# Exploring a minibinder interface on the glycine cleavage system H protein

The target, glycine cleavage system H protein: MLAFRAIARPVAALRVRPVVAPRAAMMAMRFASTKKFSEDHEWVVVDNGVATIGITEYAQKALGDVVFVELPSVGSEIESGESIGGVESVKAASDIYAPVSGTVEEINEALGDQPSLVNKAAETDGWLAKIKLSEPGEVNELMDAEAYATFCEEQ

The starting minibinder, 66 residues long: EEEKLFTESEFEAFNREFKANWEKENGPPDSKADKKKYRPAFRKKFDEFLAREEAEFLRRRRRRRQ

This is the structural model for those sequences.
Amino acid sequence: MLAFRAIARPVAALRVRPVVAPRAAMMAMRFASTKKFSEDHEWVVVDNGVATIGITEYAQKALGDVVFVELPSVGSEIESGESIGGVESVKAASDIYAPVSGTVEEINEALGDQPSLVNKAAETDGWLAKIKLSEPGEVNELMDAEAYATFCEEQ
Amino acid sequence: EEEKLFTESEFEAFNREFKANWEKENGPPDSKADKKKYRPAFRKKFDEFLAREEAEFLRRRRRRRQ
Repeated sequence: MLAFRAIARPVAALRVRPVVAPRAAMMAMRFASTKKFSEDHEWVVVDNGVATIGITEYAQKALGDVVFVELPSVGSEIESGESIGGVESVKAASDIYAPVSGTVEEINEALGDQPSLVNKAAETDGWLAKIKLSEPGEVNELMDAEAYATFCEEQ
Repeated sequence: EEEKLFTESEFEAFNREFKANWEKENGPPDSKADKKKYRPAFRKKFDEFLAREEAEFLRRRRRRRQ
């Protein structure tokens, strides 16, 4: 049984597997460090004092096929940690918790007609809301991509 | 091989019909209070839609079984 392991030849220097390809991709991604993550599985990208938020790929996979998204009203004042909406899937429901504080400046109206964008493009076209930050420092308290990946592994 | 219970087109038709029926009964959904009522109403109607699609799926499977 254990005898099935072949005795490796000197060419072993080229069999760095199964993981080497991701290393190059990680290096290419180092300039995407502006995306932050909450423990409620929401992502945040800030541009000129305005945060775009959504749910992560991890969250959309756990939810399954999304059929409805409740979004906050434009002009609403929100506080970090507050429930501001929700996501209904075929099998489950989850609330949306504000990862940052501020005023809702825009919502993704496309989700009213096509909630599946949350599945197809969770971290891009499936964005939920844009929030004009009242407390910009809150973003620094969120996880970066590496910390979030570790957090998801521990769940 | 694997069949879904409904297509994206069928869901879109359901969603459009739900919105129209909501507006007919409640007026345009325009406030935070309406959102609080809308979500559970949607859930109920969607679950009914899903049940109908499941029944149709099972009928098709029975016909193919021969």

The target site combines nonpolar residues (Val67, Phe68, Val90, Pro115) with acidic ones (Glu70, Glu88, Asp95, Asp113), and the binder meets it mainly through two helices. Throughout, residues numbered 50 or lower belong to the binder, and those from 65 upward to the target.

All structures and binding effects here are computed, not measured. Each mutant is built on and compared with the baseline, the best design so far.

## Charged contacts on both helices

What happens with phenylalanine in place of Arg39 and methionine in place of Leu50? Arg39 rests on target Phe68 and forms salt bridges with Glu70, Glu88 and Asp95, while Leu50 grazes Val90.

Result: The mutant is predicted to bind far worse, with no reliable placement on the target. An uncharged ring cannot pair with the acidic cluster, a likely cost, though methionine may contribute.

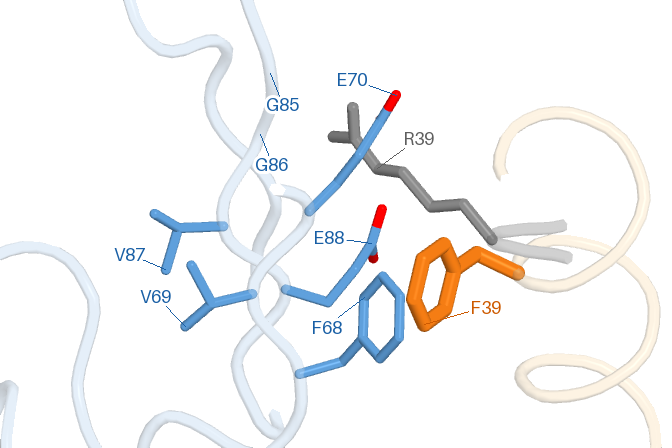
Phenylalanine (orange) in place of Arg39 (gray), overlaid on the baseline pose beside target Phe68, Glu70 and Glu88 (blue). Each close-up shows one of several predicted models, with close polar atoms joined by dashes; a bond that most other predictions lack is treated as absent in the text.

What about phenylalanine in place of Lys19, again with methionine in place of Leu50? Lys19 pairs with target Asp113 and hydrogen-bonds to the Gly112 backbone.

Result: The modelled interaction gets much weaker, and the pose is uncertain. Phenylalanine can make neither polar contact, but the shared methionine could also be responsible.

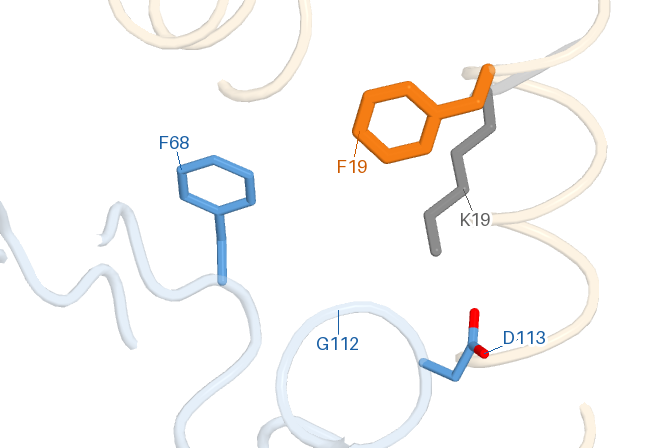
Phenylalanine in place of Lys19, overlaid on the baseline pose near target Gly112 and Asp113.

How does the binder fare with phenylalanine in place of Tyr38 and alanine in place of Arg43? Tyr38 leans on target Phe68. Arg43 pairs with Glu88 and hydrogen-bonds to the backbone of Ser89 and Val90.

Result: This is a far poorer predicted binder, without a dependable pose. It loses a hydroxyl and most of a long side chain, and either might matter.

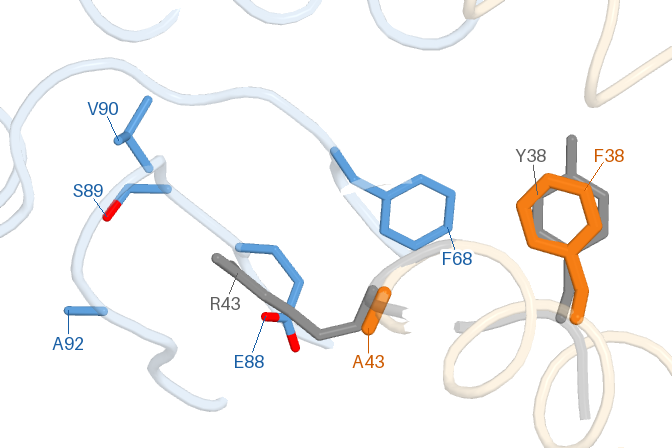
Phe38 and Ala43 substitutions, overlaid on the baseline pose near target Phe68, Glu88 and Val90.

## The rim and the nonpolar center

What comes of aspartate in place of Glu12 and glutamate in place of Ala33? Neither original residue touches the target consistently.

Result: The mutant is predicted to bind better, and both substitutions enter the baseline. Asp12 only brushes target Asp113 and Glu33 makes no lasting contact, so their contacts do not explain the gain.

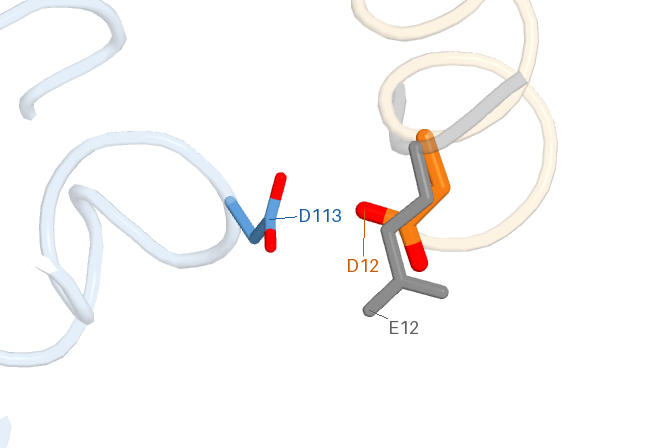
Aspartate in place of Glu12, near target Asp113.

What do tyrosine in place of Phe42 and methionine in place of Leu50 do? Phe42 sits against target Val67 and Phe68, and Leu50 now rests on Val90.

Result: This is expected to be a much weaker binder, and its position is unresolved. Burying a hydroxyl against nonpolar residues may be costly, although methionine again clouds the comparison.

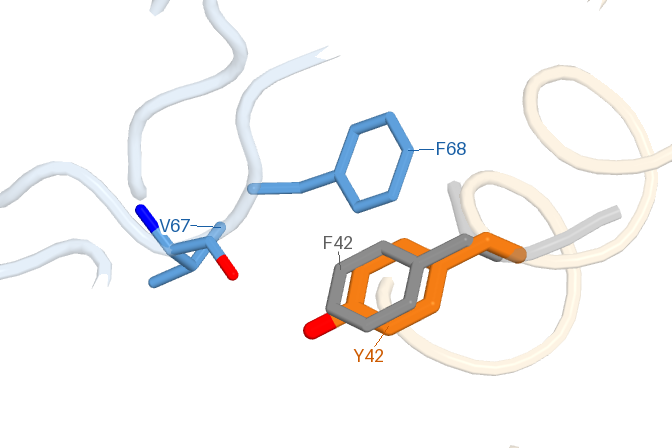
Tyrosine in place of Phe42, overlaid on the baseline pose beside target Val67 and Phe68.

How about tryptophan in place of Phe6 and histidine in place of Phe46? Both phenylalanines touch target Val90, Phe6 from a loop and Phe46 from the second helix, where it also meets Val67.

Result: The mutant is far inferior by the score and has no trustworthy pose. Tryptophan's bulk or histidine's polarity may fit these valines poorly.

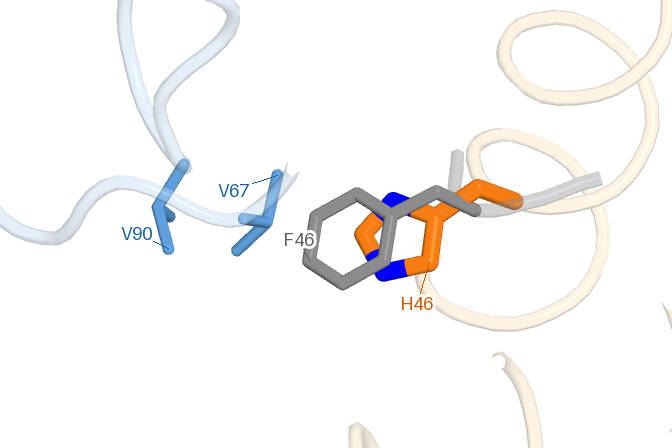
Histidine in place of Phe46, overlaid on the baseline pose beside target Val67 and Val90.

## Along the second helix

What follows from glutamine in place of Arg43 and valine in place of Phe46? Arg43 contacts target Glu88 and the Ser89 backbone, while Phe46 covers Val67 and Val90.

Result: Predicted binding is much worse, with no clear arrangement. Valine may be too short to cover what the ring does, but its effect is inseparable from glutamine's.

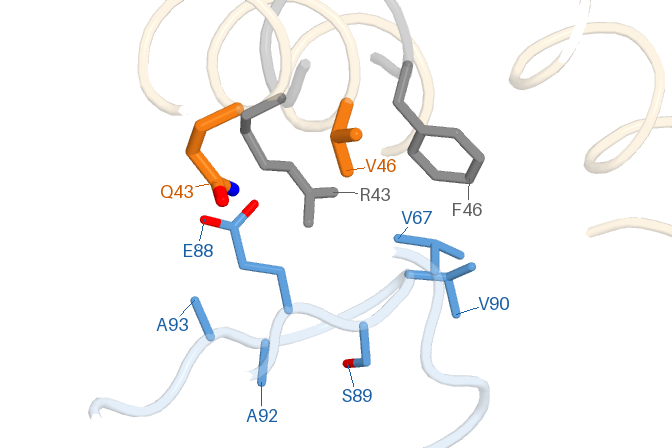
Gln43 and Val46 substitutions, near target Val67, Glu88 and Val90.

What changes with methionine in place of Lys32 and tyrosine in place of Arg39? Lys32 has no regular partner, whereas Arg39 engages the target's acidic cluster.

Result: The modelled interaction gets far weaker, leaving the pose in doubt. As with phenylalanine, losing the positive charge at position 39 is a plausible cause.

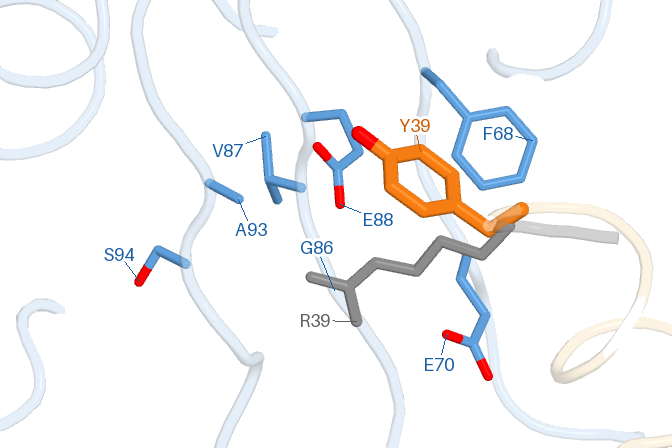
Tyrosine in place of Arg39, overlaid on the baseline pose near target Phe68, Glu70 and Glu88.

How do arginine in place of Asn21 and alanine in place of Lys35 compare? Asn21, on the first helix, makes no steady contact. Lys35 hydrogen-bonds to the backbone of target Leu71.

Result: The mutant is a much poorer predicted binder and cannot be placed reliably. Alanine's side chain offers no hydrogen bond, which may matter, though Arg21 could also interfere.

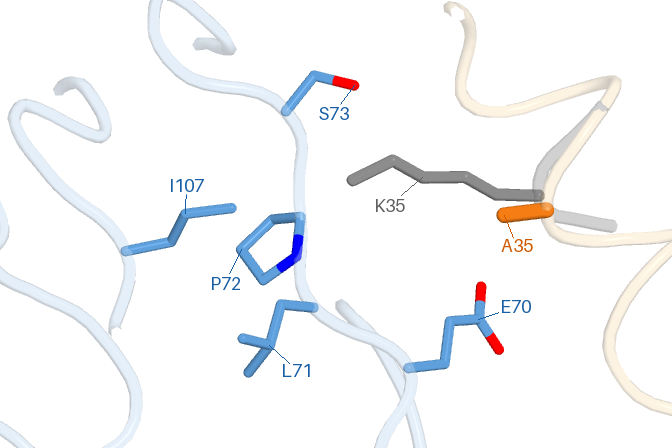
Alanine in place of Lys35, overlaid on the baseline pose near target Leu71, Pro72 and Ser73.

What if tyrosine in place of Phe42 comes with alanine in place of Leu50? The original pair touches target Val67, Phe68 and Val90.

Result: It is predicted to bind far worse, with an uncertain pose. Both Tyr42 mutants cast suspicion on the hydroxyl, yet both also remove Leu50.

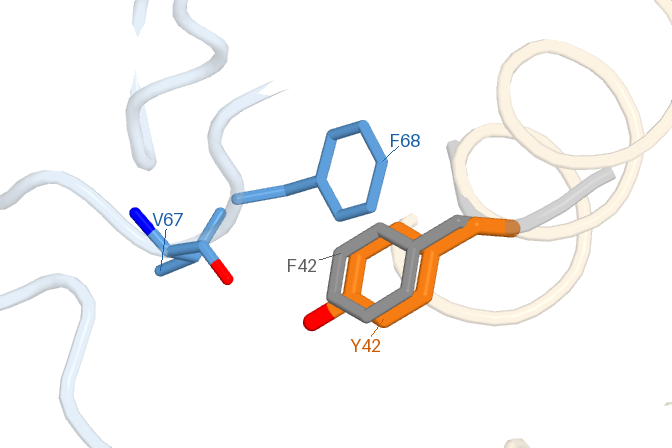
The Tyr42 substitution, overlaid on the baseline pose next to target Val67 and Phe68.

What is the effect of glutamine in place of Glu8 and tryptophan in place of Phe42? Glu8, on the first helix, pairs with target Lys120, and Phe42 lies on Val67 and Phe68.

Result: This mutant is far inferior by the score. Trp42 keeps the ring's partners and reaches Glu88, but Gln8 has no stable contact. Phe6 also leaves target Val90, Phe11 leaves Pro115, and Asn15 loses its hydrogen bond to Gly112. The larger ring or the missing salt bridge may loosen the first helix's hold.

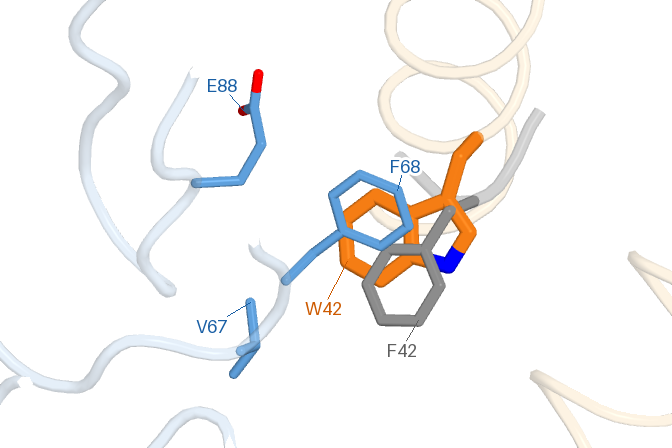
Tryptophan in place of Phe42, beside target Val67, Phe68 and Glu88.

What about asparagine in place of Arg39 and histidine in place of Arg43? Both arginines pair with target Glu88, and Arg39 also with Glu70 and Asp95.

Result: A much weaker binder is expected, and no convincing pose emerges. These shorter, largely neutral side chains probably leave the acidic cluster without a counter-charge.

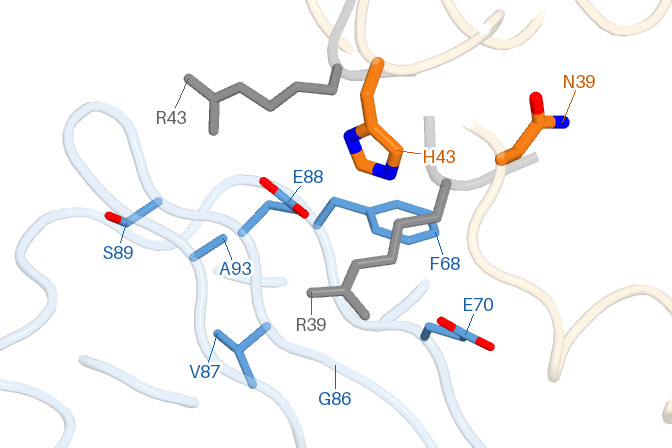
Asn39 and His43 substitutions, overlaid on the baseline pose near target Phe68, Glu70 and Glu88.

What happens with asparagine in place of Lys32 and valine in place of Arg43? Lys32 lacks a steady partner, while Arg43 contacts target Glu88 and the Ser89 backbone.

Result: The modelled interaction gets stronger, and both substitutions join the baseline. Asn32 hydrogen-bonds to target Ser73, through backbone and side-chain atoms, and to Ser76. Val43 rests against Glu88 without a salt bridge. The binder's Asp30 backbone also bonds to Ser73 and Lys35 settles on Pro72, while Leu50 leaves Val90. The new hydrogen bonds may outweigh the losses, but neither substitution is tested alone.

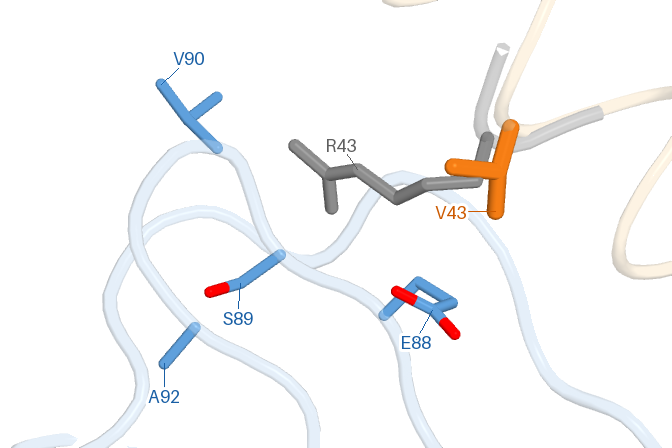
Valine in place of Arg43, near target Glu88, Ser89 and Val90.

How does the design fare with arginine in place of both Phe42 and Val43? Phe42 touches target Val67 and Phe68, and Val43 touches Glu88.

Result: It is a far poorer predicted binder. In a shifted pose, Arg42 keeps Phe68 and pairs with Glu88, Arg43 pairs with Asp95, and Phe46 and Leu50 find new contacts. However, position 42 leaves Val67, and the first helix loses its links to target Gly112, Pro115 and Lys120. Extra salt bridges apparently do not compensate for the original fit.

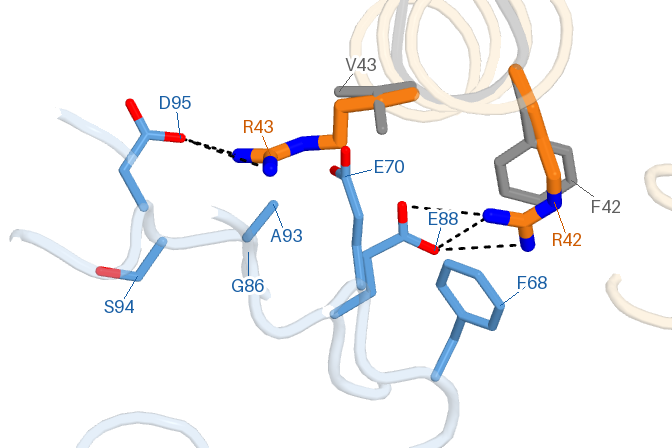
Arg42 and Arg43 substitutions near target Phe68, Glu88 and Asp95, with the baseline overlaid on the new pose.

## The first helix and its neighbors

What comes of tyrosine in place of Phe6 and leucine in place of Phe11? Phe6 touches target Val90, and Phe11 spans Val67 and Pro115.

Result: The mutant is predicted to bind much worse. Tyr6 keeps Val90 and hydrogen-bonds to target Asp65, while Leu11 touches Asp65 and Val67 but misses Pro115. Asn15 switches from the Gly112 backbone to that of Val67, and the backbones of Asp30 and Asn32 release Ser73. The changes may reseat the binder enough to disturb distant contacts.

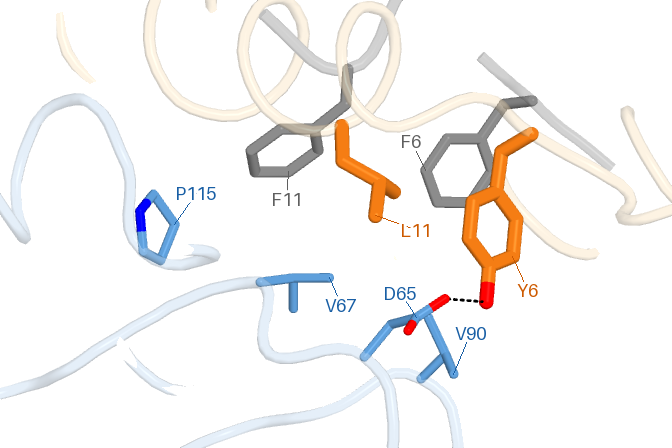
Tyr6 and Leu11 substitutions, near target Asp65, Val67, Val90 and Pro115.

What do phenylalanine in place of Glu8 and arginine in place of Lys36 do? Glu8 pairs with target Lys120, and Lys36 with Glu70.

Result: The modelled interaction gets far weaker, with no dependable pose. Arginine preserves the charge at position 36, so losing Glu8 seems the likelier cause.

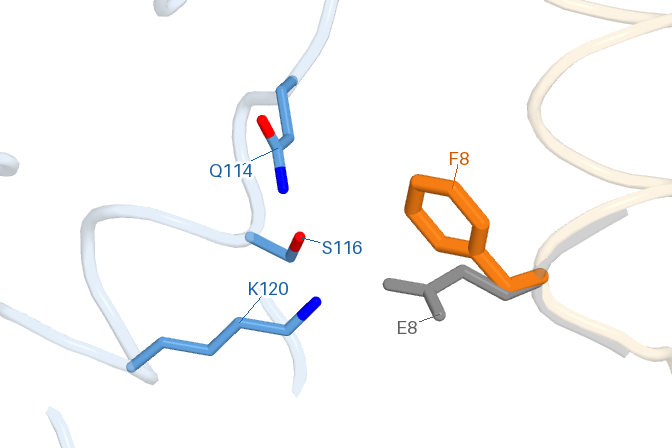
Phenylalanine in place of Glu8, overlaid on the baseline pose near target Ser116 and Lys120.

How about serine in place of Asn15 and arginine in place of Phe42? Asn15 bonds to the target's Gly112 backbone, and Phe42 covers Val67 and Phe68.

Result: This is expected to be a much weaker binder, and its placement is unclear. Arginine again puts charge on a nonpolar patch, and serine may fall short of Gly112.

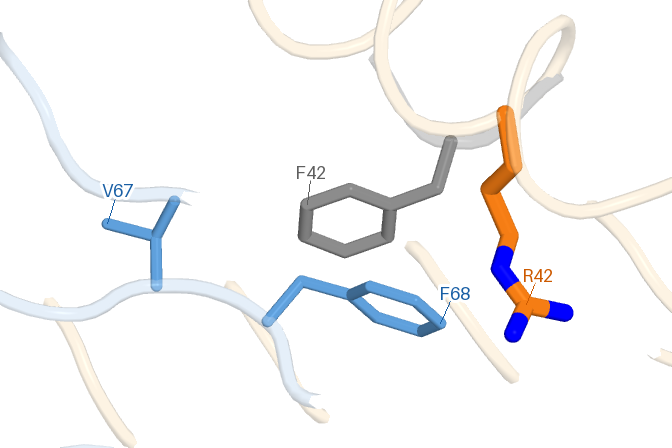
Arginine in place of Phe42, overlaid on the baseline pose beside target Val67 and Phe68.

What follows from glutamine in place of Lys19 and glutamate in place of Asp30? Lys19 pairs with target Asp113, and Asp30, in a loop, bonds through its backbone to Ser73.

Result: The mutant is far inferior by the score and lacks a reliable pose. Both Lys19 mutants remove its charge, suggesting the salt bridge matters, though glutamate might also reshape the loop.

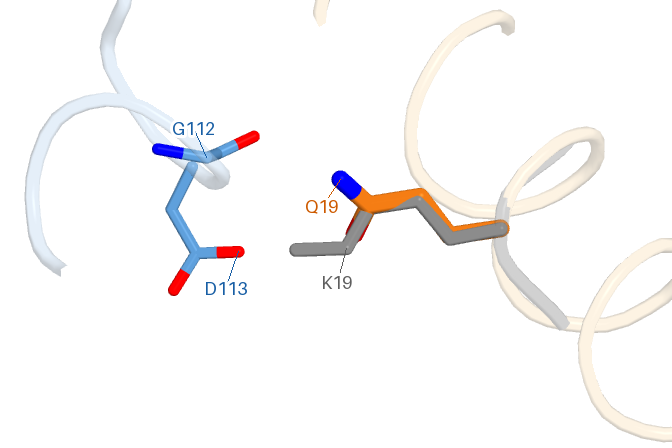
Glutamine in place of Lys19, overlaid on the baseline pose near target Gly112 and Asp113.

## The whole interface

The best design, a better predicted binder than the start, carries Asp12, Asn32, Glu33 and Val43: EEEKLFTESEFDAFNREFKANWEKENGPPDSNEDKKKYRPAFVKKFDEFLAREEAEFLRRRRRRRQ

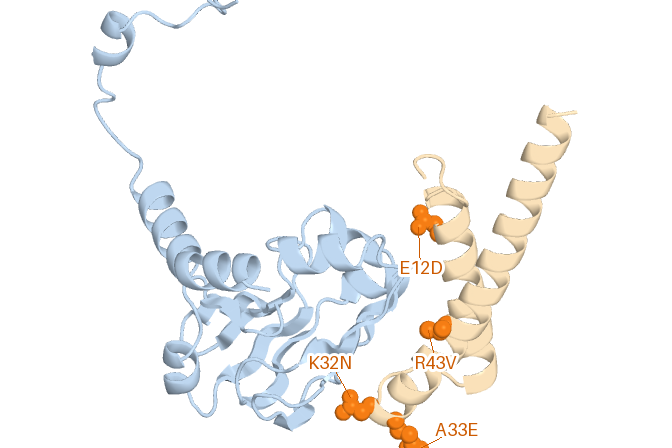
The final complex, with the target pale blue, the binder pale orange and the substituted side chains as orange spheres.

Because the substitutions come in pairs, preferences at single positions are inferences. The predictions favor keeping phenylalanine at binder positions 6, 11, 42 and 46, and tyrosine at 38, over target Val67, Phe68, Val90 and Pro115. Around those rings they favor complementary charges: Arg39 at the acidic cluster, Lys36 by Glu70, Lys19 by Asp113 and Glu8 by Lys120.

At the edges, the favored design hydrogen-bonds through Asn15 to target Gly112, Lys35 to Leu71, and Asn32 to Ser73 and Ser76. Position 43 can do without charge, since valine serves there alongside Asn32. The predictions argue against neutralizing Arg39, making position 42 larger or more polar, and gaining polar contacts at the expense of the first helix's fit.